Engineer: The target is the hydrogenase maturation protease from a Chloroflexota bacterium.

Target sequence: MDSARERQEVHSEARALIIGYGNISRRDDSVAMHIIRRLRDRLGMPEWQGESEPNETDENPATIFLHQLAPELAEGIAHYDLVVFVDAHVEGVGWEPVHRQEITPAYRANMVTHHLKPDSVLAFCRSLYGRCPKGYIVSVLGHDFDFGEELSPATSALADEAVEGLVDLLRTEGIGANG

Starting minibinder sequence: SAEAQAQLYRDYFRLYAGHARLTPAQTQEVIDLFEKYKDKIPIRDAANIALRRLKEIAARNREARARQ

Computed backbone of the complex, before any changes:
Amino acid sequence: MDSARERQEVHSEARALIIGYGNISRRDDSVAMHIIRRLRDRLGMPEWQGESEPNETDENPATIFLHQLAPELAEGIAHYDLVVFVDAHVEGVGWEPVHRQEITPAYRANMVTHHLKPDSVLAFCRSLYGRCPKGYIVSVLGHDFDFGEELSPATSALADEAVEGLVDLLRTEGIGANG
Amino acid sequence: SAEAQAQLYRDYFRLYAGHARLTPAQTQEVIDLFEKYKDKIPIRDAANIALRRLKEIAARNREARARQ
């Protein structure tokens, strides 16, 4: 008798994927990379190289960084319970400097966009696989988008705030180690 | 609706094909495969057939580029 299904039940705990995206050569547009590194440090996780695919099966949350969202991601998120999209925003969008929003699958017909949005990724996932994870966006106001890798001081401070918000969100959603 | 769902799949294939650098002809092959089956079998199954073909084409294109 094969007990493979019993070994599969080790994955019954809620699983999260943190997806940061942005341009690492454009200062504050890379804030998601910094947020994830700081989040991982805050959670005691191993050093991270900004990989675009999950490193290990045991990390929870798993973390990846992408230059931009890609349609393959719809498949990559299908087995998670929670996905958090992390990026930067600009002045004028009407959001607070640290913005958190639960999102649901949403797709507009005849879309001819070169810009894949988080809610569209969830919609593709649900359509292809009959389910999708619970989703959030966390966005931080960028102040300097010139060439460079370092965050402006203002955006760095917002990144620290976002990290604490992510810790709280993960706790609320039941993500993490025992207790 | 069924029509909205079919359009969602077509848009997904065009986005994926663009990202995976399929040519227009290769992209149309994937779309045509989806259209061939979408009214003959469950639409999600038709979509997955087309997606599998798309991934095969993308892999071949990556190998061809790597040999240059």

Analyst: Every structure and outcome here is computed, with each mutation's effect inferred from a predicted interface rather than measured.

Engineer: The first variant is K36E+D45E. The binder's Lys36, in helix 2, and Asp45, in helix 3, have no lasting contact with the target. Does this make it a weaker binder in the prediction?

Analyst: Not weaker; it is predicted to be far stronger, and becomes the baseline. Neither glutamate settles against the target, so contacts don't explain the gain. The more negative charge, or glutamate suiting a helix better than aspartate, might help, but neither mutation can be credited alone.

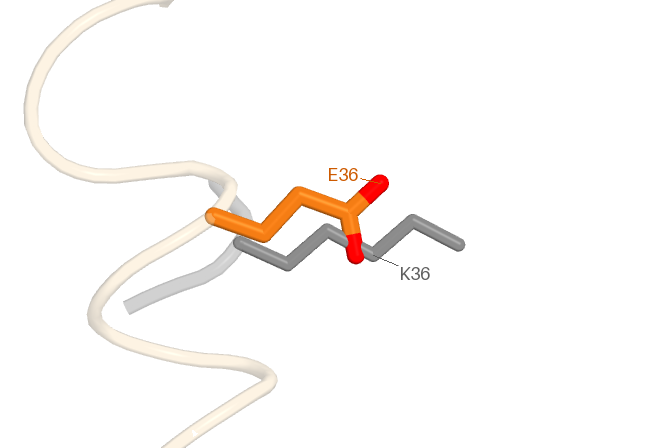
The K36E site, with no target residue near enough to draw; close-ups show old side chains in gray, new ones in orange and target residues in blue. Dashes in these pictures mark polar contacts in a single prediction; the text goes by what most predictions agree on, which may be fewer bonds.

Engineer: In helix 1, the binder's Tyr12 hydrogen-bonds to the backbone of target Pro71 and rests against Pro71, Phe124 and Leu128. Its Arg44, in helix 3, bonds to the target's Ser127 backbone and leans on Leu128. Does Y12A+R44S disrupt the modelled association?

Analyst: Yes, severely, and the baseline stands. The variant cannot be placed on the target with confidence. Such short side chains probably leave the hydrophobic patch uncovered and both backbone partners out of reach, though their shares of the loss can't be separated.

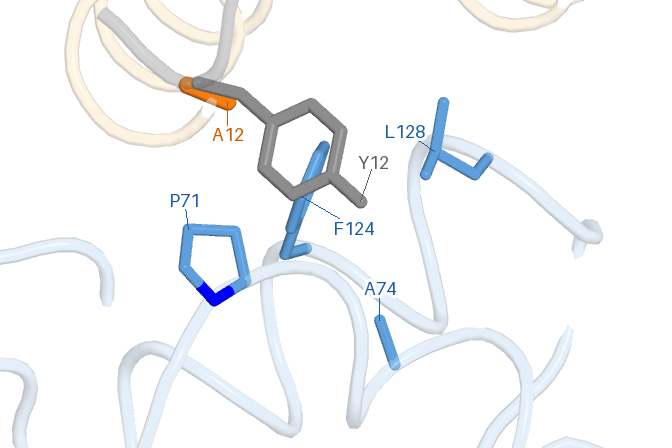
Y12A beside target Pro71, Ala74, Phe124 and Leu128.

Engineer: Also in helix 1, binder Tyr9 bonds to the backbone of target Ser127 and touches Ser127 and Leu128, while binder Tyr16 lies against target Pro71 and Glu72. Is predicted binding enhanced by Y9E+Y16K?

Analyst: No, it is greatly diminished, so both tyrosines stay. No reliable bound arrangement emerges. Lysine might seem a match for Glu72, but trading both rings for flexible, charged chains likely sacrifices too much packing. Either mutation could be responsible, or both.

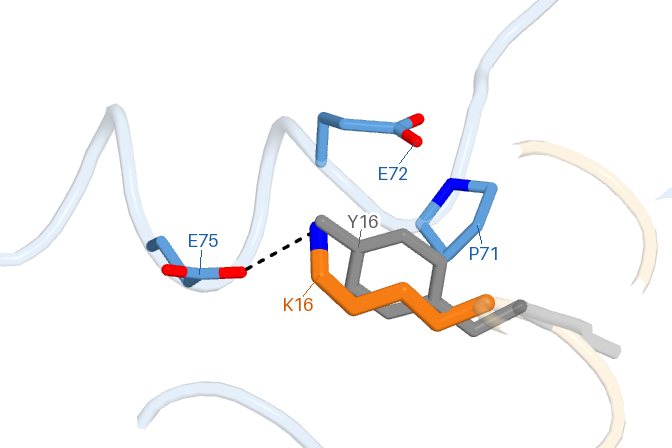
Y16K with target Pro71, Glu72 and Glu75.

Engineer: Y16I changes only that ring over the target's Pro71 and Glu72. Would you keep it or drop it?

Analyst: Drop it; predicted binding suffers. Ile16 still touches both residues, and the binder even adds contacts, from Tyr12 to target Ala74 and from His19 to target Glu72. Contacts alone don't account for the decline. A flat ring may cover the proline better than a short, branched side chain does.

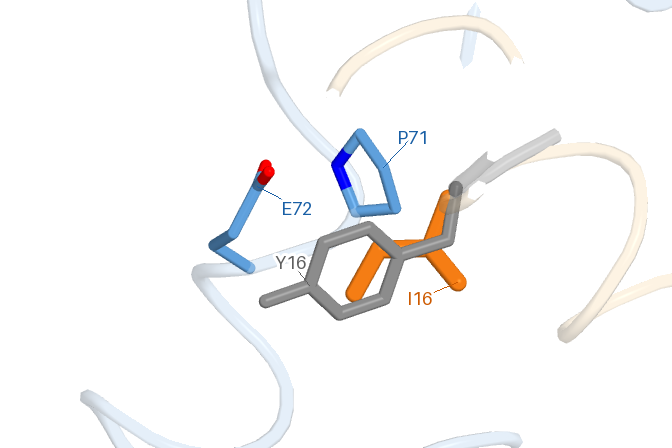
Y16I next to target Pro71 and Glu72.

Engineer: Y12D replaces the binder tyrosine that spans target Pro71, Phe124 and Leu128. Might you tell me whether that gives a weaker binder in the model?

Analyst: Yes, a far weaker one is predicted, with no dependable placement, and we discard it. Changing Tyr12 alone is therefore enough to undo the modelled interface. Aspartate presumably brings a charge to a nonpolar surface, and it cannot replace the hydroxyl's hydrogen bond to the Pro71 backbone.

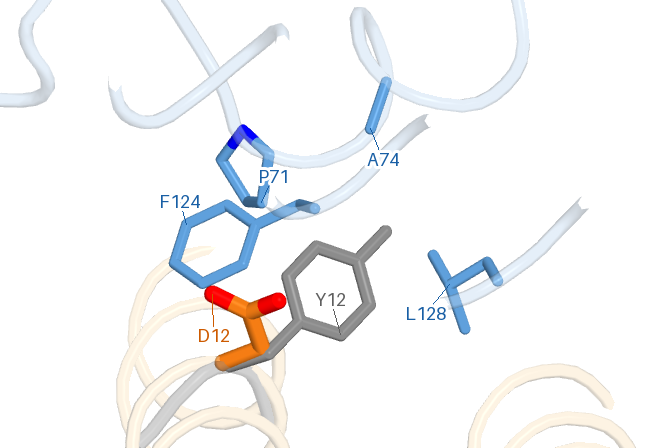
Y12D, with the variant laid onto the earlier design's pose, among target Pro71, Ala74, Phe124 and Leu128.

Engineer: What about Y16P, again at the binder ring that meets target Pro71 and Glu72? Does it disrupt the predicted association?

Analyst: Yes, badly, so the baseline is unchanged. Pro16 makes no persistent contact, and binder His19 loses both its contact with target Ala70 and its hydrogen bond to Glu72. Binder Leu8 and Leu15 pick up target Ser127 and Phe124, respectively, without making up for it. Proline lacks the backbone NH a helix needs, so it probably distorts helix 1 as well as removing the aromatic surface.

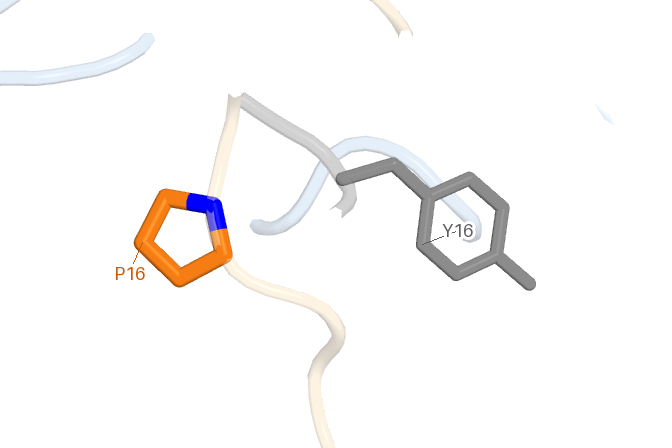
Y16P, with the old binder laid onto the new pose and no target residue near enough to draw.

Engineer: The binder's Asp11, in helix 1, sits against target Tyr107 and hydrogen-bonds to it. Is binding enhanced by D11E, according to the prediction?

Analyst: No, it is sharply diminished, and Asp11 stays. Glu11 preserves both interactions with Tyr107, but binder Leu15 moves from target Leu116 to Phe124. The extra methylene may nudge the helix out of its preferred seat, although that is a small change for so large a loss.

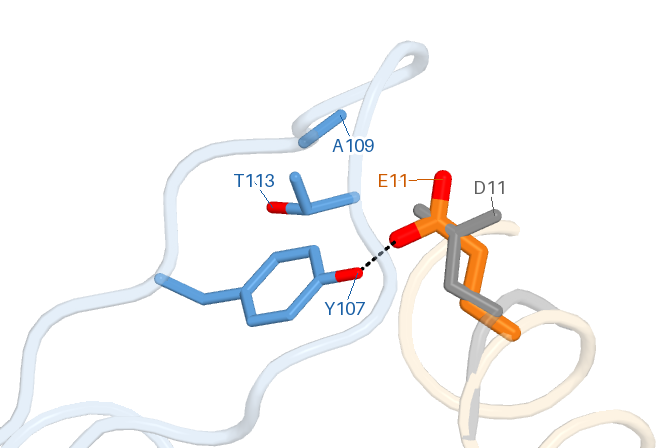
D11E near target Tyr107, Ala109 and Thr113.

Engineer: Y9L+Y12E changes the binder tyrosine at target Ser127 and Leu128, together with the one across Pro71, Phe124 and Leu128. Keep or drop?

Analyst: Drop it; predicted binding suffers heavily, and the bound position becomes uncertain. Leucine is hydrophobic but has no hydroxyl to offer Ser127, and glutamate likely suits the nonpolar patch as poorly as aspartate. Since position 12 could explain the whole loss, this says little about leucine at 9.

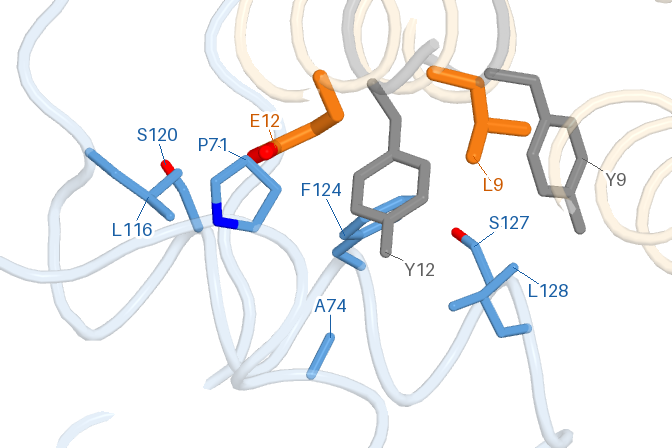
Y12E and Y9L with target Pro71, Ala74, Leu116, Ser120, Phe124, Ser127 and Leu128.

Engineer: Ile41 lies in a binder loop and has no sustained contact with the target. Does I41V make for a weaker predicted binder?

Analyst: Not weaker; stronger, in fact, in the model. It joins K36E+D45E in the baseline. Val41 doesn't engage the target either, so the contacts offer no explanation. A slightly smaller side chain might let the loop settle better ahead of helix 3.

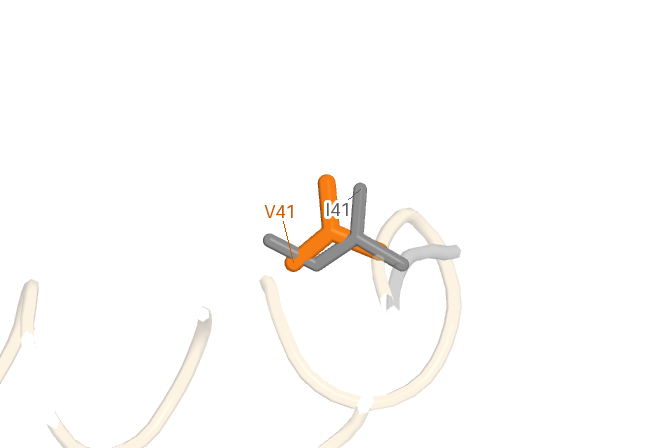
I41V, with no target residue close enough to be shown.

Engineer: Binder Leu51, in helix 3, only grazes target Leu128 and Tyr129. Does L51M disrupt the association in the model?

Analyst: No, the predicted association is essentially unaffected, and the baseline retains leucine. Met51 just brushes Leu128. This position seems too peripheral for an exchange of similar hydrophobic side chains to matter.

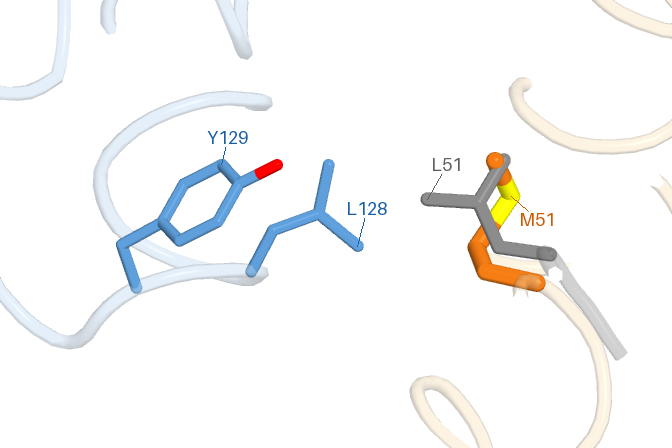
L51M alongside target Leu128 and Tyr129.

Engineer: Y9N+D11V alters binder Tyr9, which contacts target Ser127 and Leu128, and binder Asp11, the partner of target Tyr107. Is predicted binding enhanced?

Analyst: No, it falls steeply, and neither mutation is carried forward. The model finds no convincing way to dock the variant. Asparagine is probably too short to stand in for the tyrosine, and valine's side chain cannot hydrogen-bond to Tyr107. Their separate effects are unresolved.

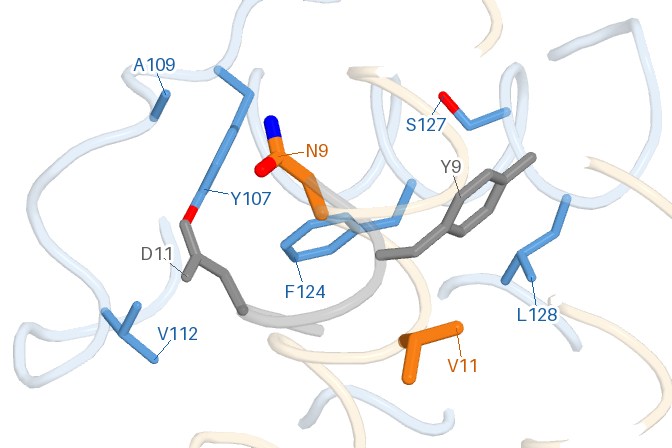
Y9N and D11V, with the variant laid onto the earlier design's pose, near target Tyr107, Ala109, Val112, Phe124, Ser127 and Leu128.

Engineer: In helix 3, the binder's Lys55 forms a salt bridge with target Glu75. Would you keep K55R or drop it?

Analyst: Drop it; binding is expected to suffer. Arg55 still forms the salt bridge, so no lost contact accounts for this. Its broader guanidinium group may fit the site less comfortably than lysine's compact amine.

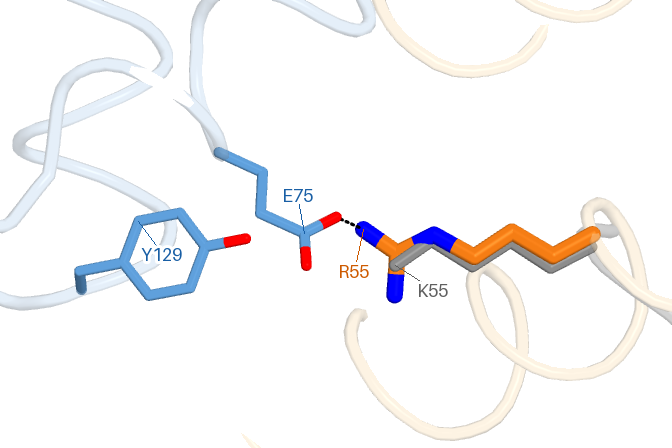
K55R with target Glu75 and Tyr129.

Engineer: Binder Asn48, on the same helix, makes only glancing contact with target Leu128. I wonder whether N48H weakens predicted binding.

Analyst: It strengthens it in the prediction, and His48 enters the baseline. The histidine hydrogen-bonds to the backbone of target Leu128 and nestles against Leu128 and Tyr129. Binder Tyr9 also gains a further hydrogen bond to target Ser127, and binder Tyr16 gains one to target Glu75. The imidazole likely suits this helix end because it offers both a flat packing surface and a donor for the backbone carbonyl.

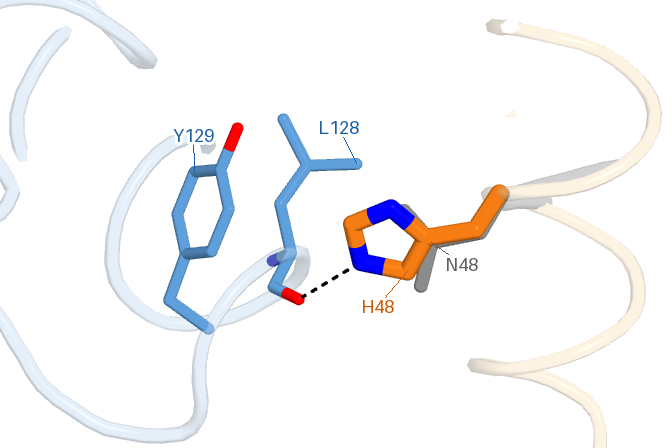
N48H against target Leu128 and Tyr129.

Engineer: H48K replaces that histidine, with its backbone bond and its contacts at target Leu128 and Tyr129. Is the modelled association disrupted?

Analyst: Yes, strongly, so His48 remains. Lys48 reaches Tyr129 but loses both the packing and the hydrogen bond at Leu128. Length and a donor group apparently aren't enough; the rigid ring probably holds its donor in the right place.

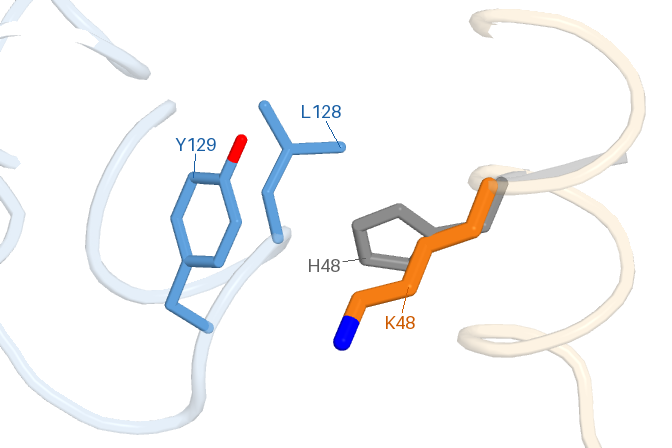
H48K beside target Leu128 and Tyr129.

Engineer: The binder's Gln5, early in helix 1, hydrogen-bonds to target Ser127. Is binding enhanced by Q5E in the prediction?

Analyst: No, predicted binding is essentially unaltered, and we stay with glutamine. Glu5 has no stable contact, and binder Tyr9 loses its added bond to Ser127. These bonds at the edge of the interface seem to contribute little.

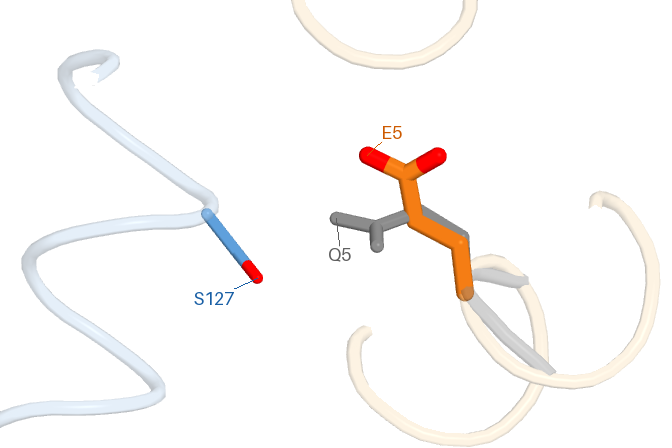
Q5E near target Ser127.

Engineer: Which design comes out best overall?

Analyst: The one carrying K36E+I41V+D45E+N48H. It is predicted to bind far better than the starting design, with a confidently modelled interface.

Final sequence: SAEAQAQLYRDYFRLYAGHARLTPAQTQEVIDLFEEYKDKVPIREAAHIALRRLKEIAARNREARARQ

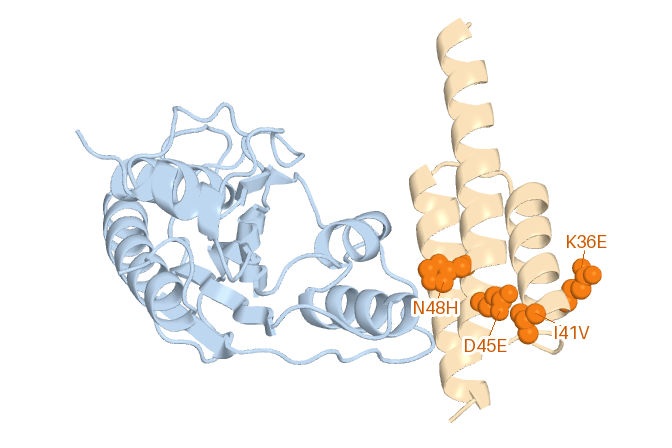
The whole final complex, with the target in pale blue, the binder in pale orange and side chains that differ from the start as orange spheres.

Engineer: So what does this target want from a binder?

Analyst: The predictions favor aromatic rings along helix 1. Binder Tyr12 covers target Pro71, Phe124 and Leu128 while bonding to the backbone, and Tyr16 lies over Pro71 and Glu72. Tyr9 at target Ser127 looks worth preserving, though it is only changed in pairs. The short acid Asp11 suits target Tyr107. Binder Leu8, Leu15 and His19 extend this face but are untested.

On helix 3, they favor histidine at 48 for target Leu128 and Tyr129, and lysine at 55 for target Glu75. Binder Arg44 supplies another backbone bond, although its own contribution isn't isolated. Away from the interface, they favor Val41 and the Glu36 and Glu45 pair, while positions 5 and 51 tolerate the similar residues tried.

They argue against small or acidic residues at 12, isoleucine or proline at 16, and lysine at 48. Even conservative swaps at 11 and 55 lower predicted binding, so a preserved hydrogen bond or salt bridge is no guarantee of an equally good fit.